Sequence Changes in a 74-Residue Minibinder against 5-Formyltetrahydrofolate Cyclo-Ligase

The target is 5-formyltetrahydrofolate cyclo-ligase from a member of the Kiritimatiellota; the sequence shown may be a single domain of it.

Target sequence: MTKDQIRAQIAARKKSFQTLEKPSGAALKNVQSLEIFQQTKTIGTYMPLPDEVDVTPLFQDPDHQFFIPAFDETIATYRMAQYMPELKKGKFGIPEPEHPVWAGPDEIDLILVPGIAFDCSGNRLGRGGGFYDRLLPQYRAIRVAVCFSFQILKKIPAEPHDCRMDFLVTDSEILKFAMNG

Starting binder sequence, the first reference: GIKLEELLELIVFFDTKEEAEEKFKVAKGLKNIIKLKMGYIEEQNQYYLNILIHKDNYDEVKYHVDGNRKYRNV

Folding the sequences together gives this model.
């Protein structure tokens, strides 16, 4: 299947779900059950689109410091910035910190990563802009994919620049992928 | 031999002990599971199976142990 055919398949699967609120809650509960999540302090996360797992309840978690993507005008790229309640509308309407405080490459222990689809080898299919393929290599963080169970496919076309996930968490399961050598 | 990069650890969650025990018995009968453990997470009030498989067996194993199809419209 092509990447565009996969995107169409996932959109069709989504229509068979009643709502995303309950499975979002289940997925978030499963993220919080991960030992690596419980043992780390600094979490990169995301501001969810309507069809992504809603991770925003995590911002009330006093045991973790959170970071979210923000656009750095000075270098024309997205970076992770400290989450703060003072948010502005970003380039695609996605909230980002009004006054970003950028994370260093070793500052984030783990990053929660959304996507369109994932497979059993830890491959990720995004929305087509290469956003996380450019964002993730900037950080030495553990990469935790977060999605709904309907977004898991047997195989996704993988390209050399595509980033792989270390874990995948859904409303029903956690997958831990083997690391290369 | 099995390459480590081809292994997949799968953790499947259940709301009740009875459902988890039922799926544990099903999983014990499968020949494509390398390791199998059942457990309980008190803080989450969740039972789980922790299953080690070759990644190519994911769809077959998931079909037999899937405890979370309750969010679909059908």
């Amino acid at each position: 299947m092509t990447k565009d055919q996969i995107r169409a398949q996932i959109a069709a699967r989504k229509k068979s779900f009643q709502t995303l609120e309950k499975p979002s809650g289940a997925a978030l509960k499963n993220v919080q059950s991960l030992e690596i999540f419980q043992q780390t302090k600094t979490i990169g996360t995301y501001m969810p689109l309507p069809d992504e797992v809603d991770v925003t309840p995590l911002f009330q978690d006093p045991d973790h410091q959170f970071f979210i993507p923000a656009f750095d005008e000075t270098i024309a790229t997205y970076r992770m910035a400290q989450y703060m309640p003072e948010l502005k509308k970003g380039k695609f309407g996605i909230p980002e910190p009004e006054h970003p405080v950028w994370a260093g490459p070793d500052e984030i222990d783990l990053i929660l990563v959304p996507g369109i689809a994932f497979d059993c080898s830890g491959n990720r299919l995004g929305r087509g802009g290469g956003f996380y393929d450019r964002l993730l290599p900037q950080y030495r963080a553990i990469r935790v994919a977060v999605c709904f169970s309907f977004q898991i496919l047997k195989k996704i076309p993988a390209e050399p620049h595509d980033c792989r996930m270390d874990f995948l968490v859904t409303d029903s399961e956690i997958l831990k992928f083997a690391m290369n050598g | 031999g099995i390459k480590l990069e081809e292994l997949l650890e799968l953790i499947v969650f259940f709301d009740t002990k009875e459902e988890a025990e039922e799926k544990f018995k099903v999983a014990k009968g499968l020949k494509n599971i390398i390791k199998l453990k059942m457990g309980y997470i008190e803080e989450q009030n969740q039972y789980y199976l922790n299953i080690l498989i070759h990644k190519d067996n994911y769809d077959e194993v998931k079909y037999h142990v899937d405890g979370n199809r309750k969010y679909r419209n059908v």

Every structure and every comparison of binding described here comes from computation, and none has been measured.

The first mutant carries p.Ile41Asn, in the second strand of the binder, and p.Gln44Asn, in the loop that follows. The pair is predicted to improve binding, and it becomes the reference. Residue 41 merely grazes the target's Ser33 before and after the change. At position 44, the backbone of Gln44 hydrogen-bonds to the target's Lys29, and the residue also contacts Lys29 and Ser33. Asn44 keeps both contacts but exchanges that backbone bond for a hydrogen bond to the target's Asn30. A short polar side chain plausibly suits this polar helical surface, although the two mutations are not separated.

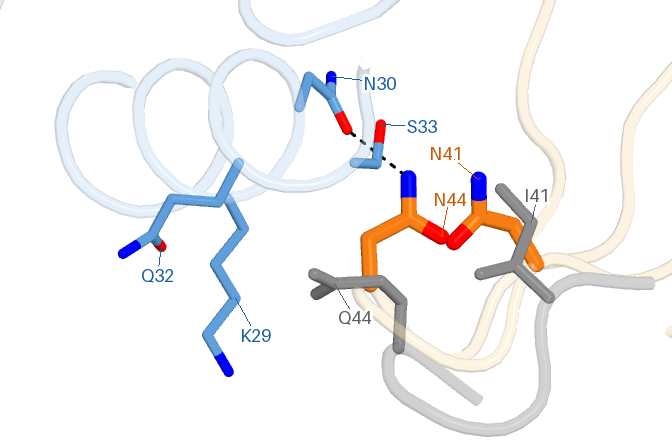
Close-up of p.Gln44Asn and p.Ile41Asn near the target's Lys29, Asn30, Gln32 and Ser33, with the old side chains in gray, the new ones in orange and the target's residues in blue. These views use one predicted model apiece and draw its polar contacts as dashes; the text follows the consensus of the predictions, so the two can differ.

The next mutant combines p.Leu10Ala and p.Phe13Tyr, both in the first strand of the binder; the modelled target binding is diminished, and the reference stays. Leu10 packs against Glu173 and Leu175 of the target, whereas Ala10 only grazes this strand. Tyr13 retains the contacts of Phe13 with the target's Asn30, Glu173 and Ile174, together with the backbone hydrogen bond to Ser172. The contacts therefore point to the smaller side chain at position 10 as the likelier source of the loss, but the pair does not prove it.

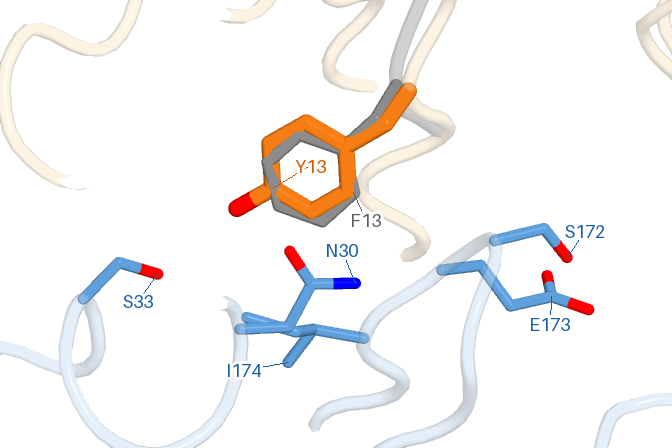
Close-up of p.Phe13Tyr with the target's Asn30, Ser33, Ser172, Glu173 and Ile174.

Three mutations come together in p.Leu8Thr, p.Ile11Phe and p.Lys62Glu. According to the prediction, this variant binds the target far worse than the running best, which is retained. In the reference, Leu8 lies in the first strand against the target's Leu175 and Phe177, Ile11 pairs through its backbone with Ile174, and Lys62, in the second helix, forms a salt bridge with Glu173. The model finds no reliable placement for the mutant, so its new contacts cannot be read. Replacing a greasy side chain with a polar one at position 8 and reversing the charge at position 62 are both plausible causes, and neither is isolated.

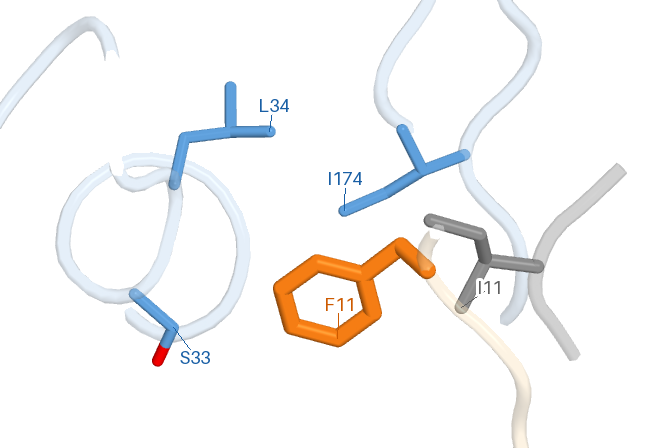
Close-up of p.Ile11Phe with the target's Ser33, Leu34 and Ile174.

The binder bearing p.Leu8Met and p.Ile11Tyr, again in the first strand, is predicted to stick to the target far worse than the reference, which remains in place. Met8 still touches the target's Leu175 but no longer reaches Phe177. Tyr11 preserves the backbone hydrogen bond to Ile174 while its side chain loses contact with that residue. The neighbouring Glu9 also gives up its packing against Lys176. Less contact along the strand fits the direction of the prediction, though the size of the predicted drop exceeds what these changes readily explain.

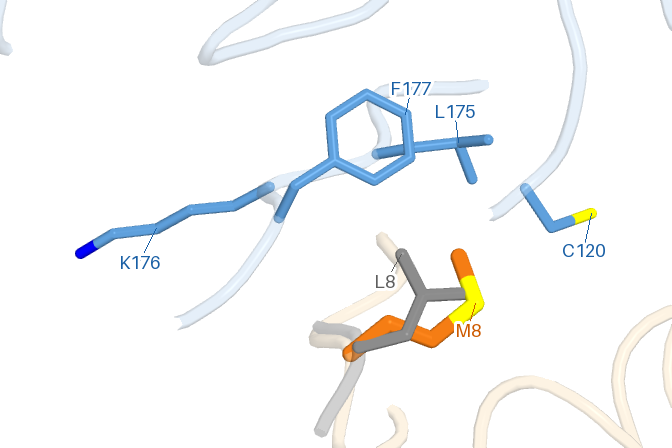
Close-up of p.Leu8Met with the target's Cys120, Leu175, Lys176 and Phe177.

Against the running best, p.Leu7Val in the first strand and p.Tyr58Asn in the second helix are predicted to leave a much poorer binder, and the reference is unchanged. Leu7 only skims the target's Ala178. Tyr58 is far more engaged: it packs against Cys120, Ile152, Glu173 and Leu175 of the target and hydrogen-bonds to Glu173. No dependable pose emerges for the mutant. Asn is too small to replace the broad aromatic surface of Tyr, which offers a reasonable but unisolated explanation.

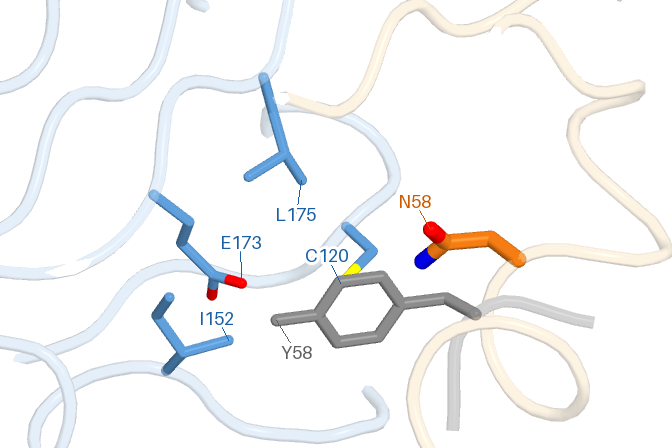
Close-up of p.Tyr58Asn with the target's Cys120, Ile152, Glu173 and Leu175.

The mutant p.Glu5Leu, p.Leu8Ile, p.Glu43Gln changes an early loop, the first strand and the loop near position 44. It is predicted to have about no effect on binding, and the reference is kept. Leu5 gains packing against the target's Ala178, and Ile8 stays on Phe177 but leaves Leu175. Gln43 moves its contact from Ser33 to Gln38. Elsewhere, Glu9 gains a salt bridge with the target's Lys176 and Asn41 a hydrogen bond to the backbone of Ser33, while Phe13 loses its backbone bond to Ser172 and Asn44 its bond to Asn30. Gains and losses may offset one another here.

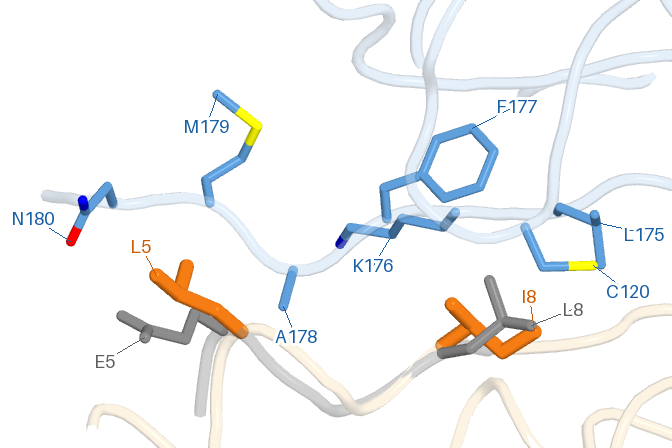
Close-up of p.Leu8Ile and p.Glu5Leu with target residues including Leu175, Lys176, Phe177, Ala178 and Asn180.

In mutant p.Glu9Gln, p.Tyr71Thr, one mutation lies in the first strand and the other in a loop near the end of the chain; the predicted target binding is diminished. The reference does not change. Gln9 maintains both the backbone pairing with the target's Lys176 and the packing against it. Tyr71, by contrast, rests against Phe17, Lys22, Pro23, Ala26 and Asp171, and Thr71 has no lasting contact with the target. The loss of a large aromatic side chain is the more visible change, but the removal of a negative charge opposite Lys176 may also contribute.

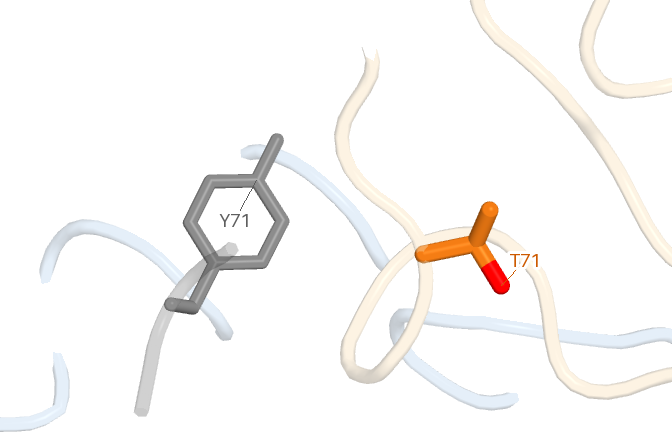
Close-up of p.Tyr71Thr, with the old binder laid onto the new pose; no target residue is close enough to be drawn.

Two first-strand mutations, p.Leu8Glu and p.Phe13Ile, make up the following variant. According to the prediction, it binds the target far worse than the running best, and the reference is retained. Leu8 faces the target's Leu175 and Phe177, while Phe13 contacts Asn30, Glu173 and Ile174 and pairs through its backbone with Ser172. The mutant yields no trustworthy pose. A negative charge is poorly matched to the greasy pair opposite position 8, and Ile13 lacks the aromatic ring of Phe; either may matter.

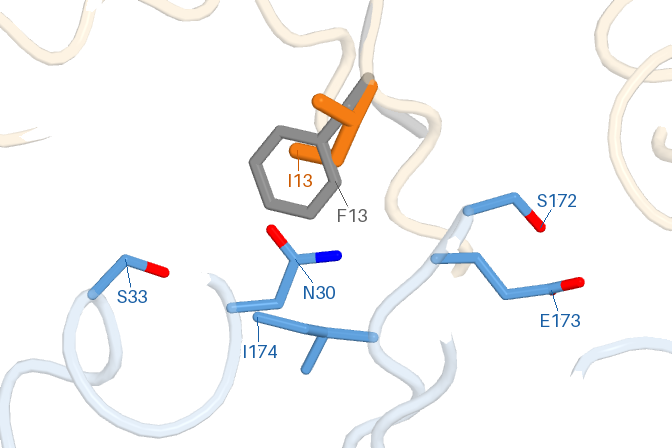
Close-up of p.Phe13Ile, with the variant laid onto the earlier design's pose, near the target's Asn30, Ser33, Ser172, Glu173 and Ile174.

The binder bearing p.Leu8Lys in the first strand and p.Asn44Thr in the loop after the second strand is predicted to stick to the target far worse than the running best, which stands. Lys8 puts a positive charge where Leu8 meets Leu175 and Phe177 of the target. Thr44 replaces the Asn that contacts Lys29 and Ser33 and hydrogen-bonds to Asn30. The model again fails to place the binder with any certainty. The mismatch between a charged side chain and a greasy surface is a likely contributor, but the effect of Thr44 cannot be set aside.

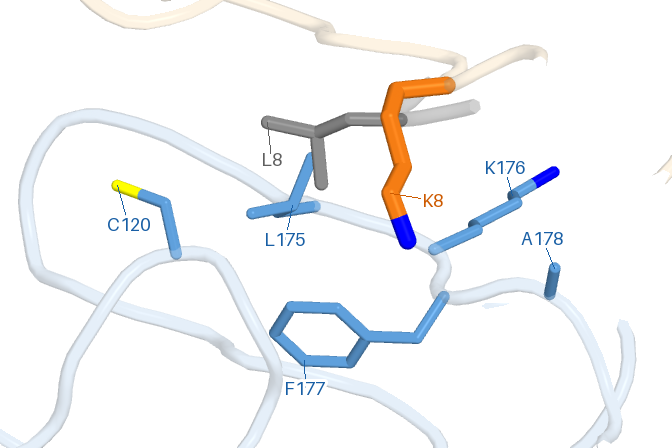
Close-up of p.Leu8Lys with the target's Cys120, Leu175, Lys176, Phe177 and Ala178.

Against the running best, p.Ile11Arg in the first strand and p.Val74Trp at the end of the chain are predicted to leave the binder about unchanged, and the reference stays. Arg11 keeps the backbone hydrogen bond to the target's Ile174 and exchanges side-chain packing on that residue for a salt bridge with Glu35. Trp74 packs against Phe17, Pro23 and Phe150, where Val74 has no steady contact. Gln46 also gains contacts with Lys29 and Asn30, but Asn44 loses its bond to Asn30 and Glu43 its contact with Ser33. The added aromatic surface brings no predicted net benefit in this combination.

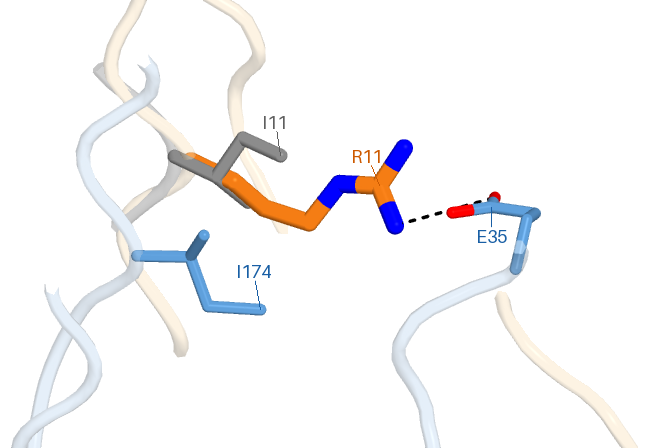
Close-up of p.Ile11Arg with the target's Glu35 and Ile174.

The mutant p.Leu7Lys, p.Asn44Ala pairs a first-strand mutation with one in the loop at position 44, and it is predicted to weaken binding. The reference is not replaced. Lys7 grazes the target's Ala178 just as Leu7 does. Ala44 makes a backbone hydrogen bond to Lys29 but loses the side-chain bond to Asn30 and the packing on Lys29 and Ser33. Phe13 also loses its backbone bond to Ser172, and Glu43 its contact with Ser33. Ala cannot hydrogen-bond through its side chain, which may account for part of the predicted decline.

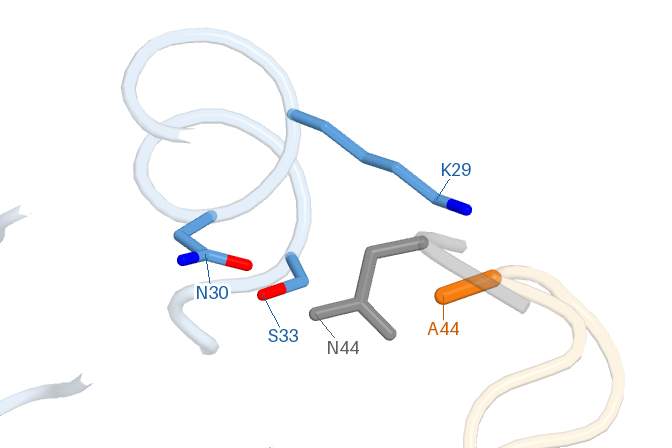
Close-up of p.Asn44Ala with the target's Lys29, Asn30 and Ser33.

The next mutant contains p.Leu10Val in the first strand, p.Glu43Val in the loop beside Asn44, and p.Arg72Gln in the loop near the end of the chain; the predicted target binding is enhanced. This triple mutant becomes the new reference. Val10 keeps its packing on the target's Leu175 but not on Glu173. Val43 holds on to Ser33 and adds Gln32. Gln72 gives up the contact of Arg72 with Phe17, and Leu8 no longer packs on Leu175. The extra contact at position 43 is the clearest gain, although the credit cannot be divided among the three mutations.

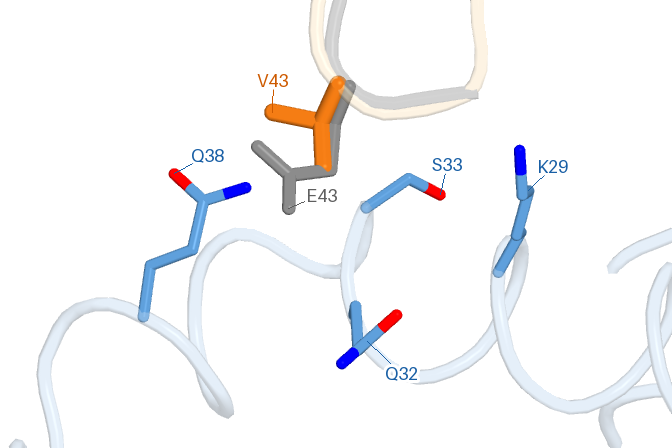
Close-up of p.Glu43Val with the target's Lys29, Gln32, Ser33 and Gln38.

Starting from this new reference, one variant combines p.Asn41His in the second strand, p.Val43Leu in the following loop and p.Gln72Glu near the end of the chain. According to the prediction, it binds the target far worse than the running best, which is retained. His41 gains packing on the target's Ser33 and a hydrogen bond to its backbone, and Glu72 acquires a contact with Phe17. Leu43, however, leaves Gln32 and Ser33 and only skims Gln38. That loss is consistent with the direction of the prediction, but the contacts as a whole do not explain so large a drop.

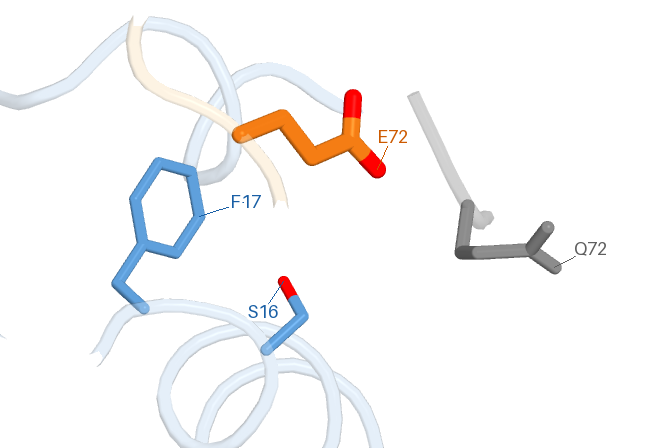
Close-up of p.Gln72Glu, with the old binder laid onto the new pose, near the target's Ser16 and Phe17.

The binder bearing p.Glu5Thr in the early loop, p.Glu9Asp in the first strand and p.Lys62Glu in the second helix is predicted to stick to the target about as well as the running best. The reference remains. Thr5 packs on the target's Asn180. Asp9 preserves the backbone pairing with Lys176 but loses its side-chain packing. Glu62 abandons the salt bridge with Glu173, as expected when two negative charges face each other. Leu8 regains Leu175 and Val12 touches Glu173, which may compensate; the salt bridge, at any rate, does not appear indispensable in this background.

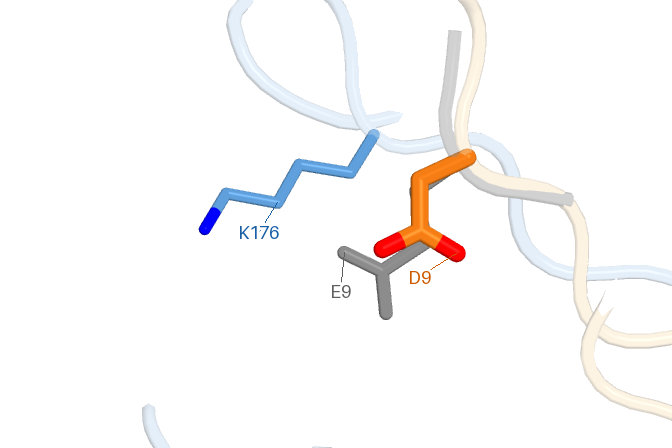
Close-up of p.Glu9Asp with the target's Lys176.

Against the running best, p.Gln72Tyr and p.Val74Gln, both near the end of the chain, are predicted to leave the binder about unchanged, and the reference is kept. Tyr72 gains packing on Phe17, Pro23, Phe150 and Asp171 of the target, along with a hydrogen bond to Asp171. Gln74, like Val74, has no steady contact. The new aromatic contacts do not translate into a predicted improvement, and nothing in the contacts shows why.

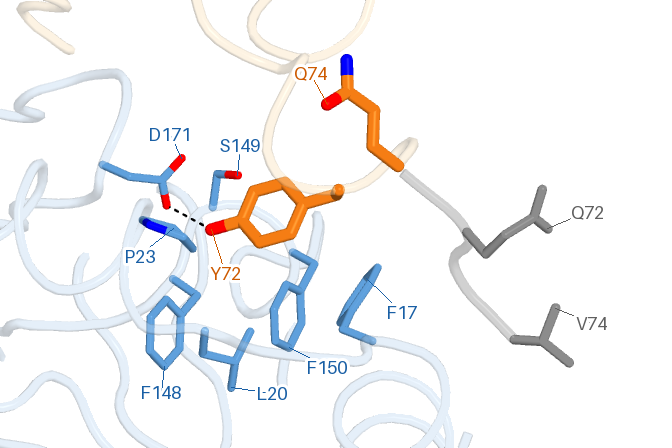
Close-up of p.Gln72Tyr and p.Val74Gln, with the old binder laid onto the new pose, near target residues including Phe17, Pro23, Phe150 and Asp171.

The mutant p.Leu4Asn, p.Tyr58Ile alters the early loop and the second helix, and it is predicted to weaken binding. The reference does not move. Asn4 brushes the target's Ala178 much as Leu4 does. Ile58 keeps Cys120 but loses Ile152, Glu173 and Leu175, including the hydrogen bond to Glu173. The whole binder shifts on the target, and Lys55 loses its bond to Ser121. Ile is greasy but has neither the ring nor the hydroxyl group of Tyr, which probably contributes to the predicted loss.

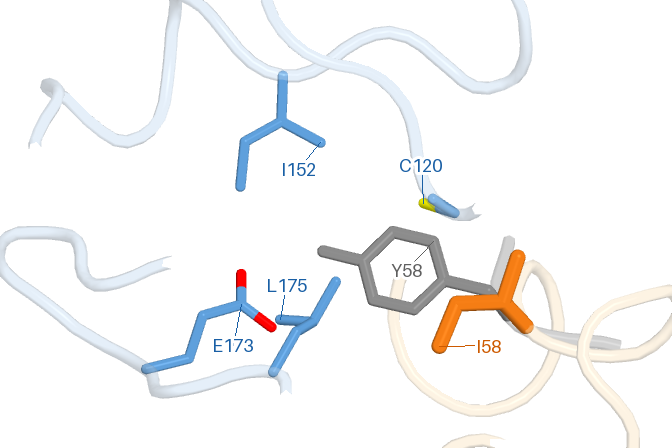
Close-up of p.Tyr58Ile with the target's Cys120, Ile152, Glu173 and Leu175.

In mutant p.Leu7Arg, p.Glu9Tyr, p.Asp59Glu, the first two mutations lie in the first strand and the third in the second helix; the predicted target binding is strongly diminished. The reference is retained. Arg7 still only grazes the target's Ala178, and Tyr9 keeps the backbone bond and the packing on Lys176, though without the negative charge of Glu. Asp59 forms a salt bridge with Lys154, whereas Glu59 barely meets it. Losing that salt bridge is the clearest change at the interface, but it may not account for the whole drop.

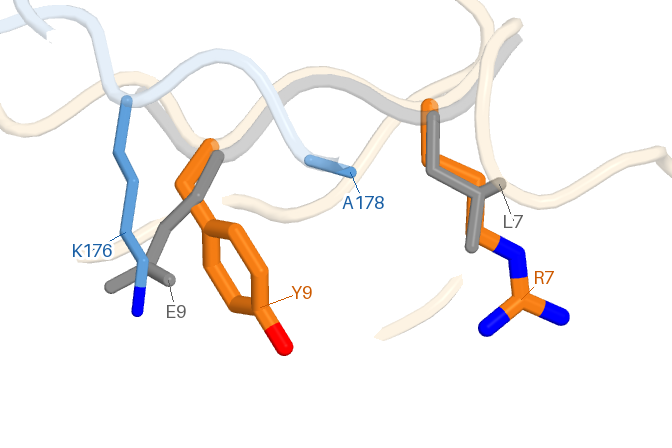
Close-up of p.Glu9Tyr and p.Leu7Arg with the target's Lys176 and Ala178.

The overall best design is therefore the reference set by p.Leu10Val, p.Glu43Val and p.Arg72Gln, which also carries p.Ile41Asn and p.Gln44Asn. It is predicted to bind far better than the starting binder.

Final binder sequence: GIKLEELLEVIVFFDTKEEAEEKFKVAKGLKNIIKLKMGYNEVNNQYYLNILIHKDNYDEVKYHVDGNRKYQNV

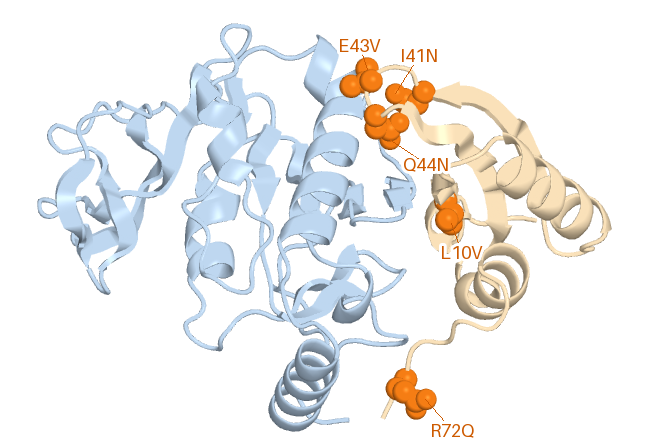
The whole final complex, with the target in pale blue, the binder in pale orange and the side chains that differ from the start as orange spheres.

Taken together, the predictions favor a binder whose first strand pairs with the target's strand from Glu173 to Lys176 and places greasy side chains against it. Position 8 favors Leu, and Ile is tolerated in one combination; Met, Thr, Glu and Lys all occur in mutants predicted to bind far worse, and the charged ones are the least suited to Leu175 and Phe177. Position 10 favors a mid-sized greasy residue such as Val over Ala. Position 13 favors Phe, since both mutants that replace it are predicted to lose ground. Position 11 accepts Arg, so its backbone pairing may matter more than its side chain, but Phe and Tyr there appear only in losing combinations.

In the second helix, Tyr58 is best kept for its broad contact and its hydrogen bond to Glu173, and Asp59 for its salt bridge with the target's Lys154. Lys62 is less clear-cut, because Glu is tolerated there in one combination. Beside the target's helix, the predictions favor Asn at position 44, near Lys29 and Asn30, and Val at position 43, against Gln32 and Ser33; the larger Leu43 loses those contacts. Near the end of the chain, Tyr71 seems worth keeping, while positions 72 and 74 tolerate some changes, without predicted gain from added aromatic contact. What to avoid, above all, is charge against the greasy part of the strand and the loss of large side chains that fill the interface. Most of these lessons rest on mutations made together, so they remain inferences to be tested one position at a time.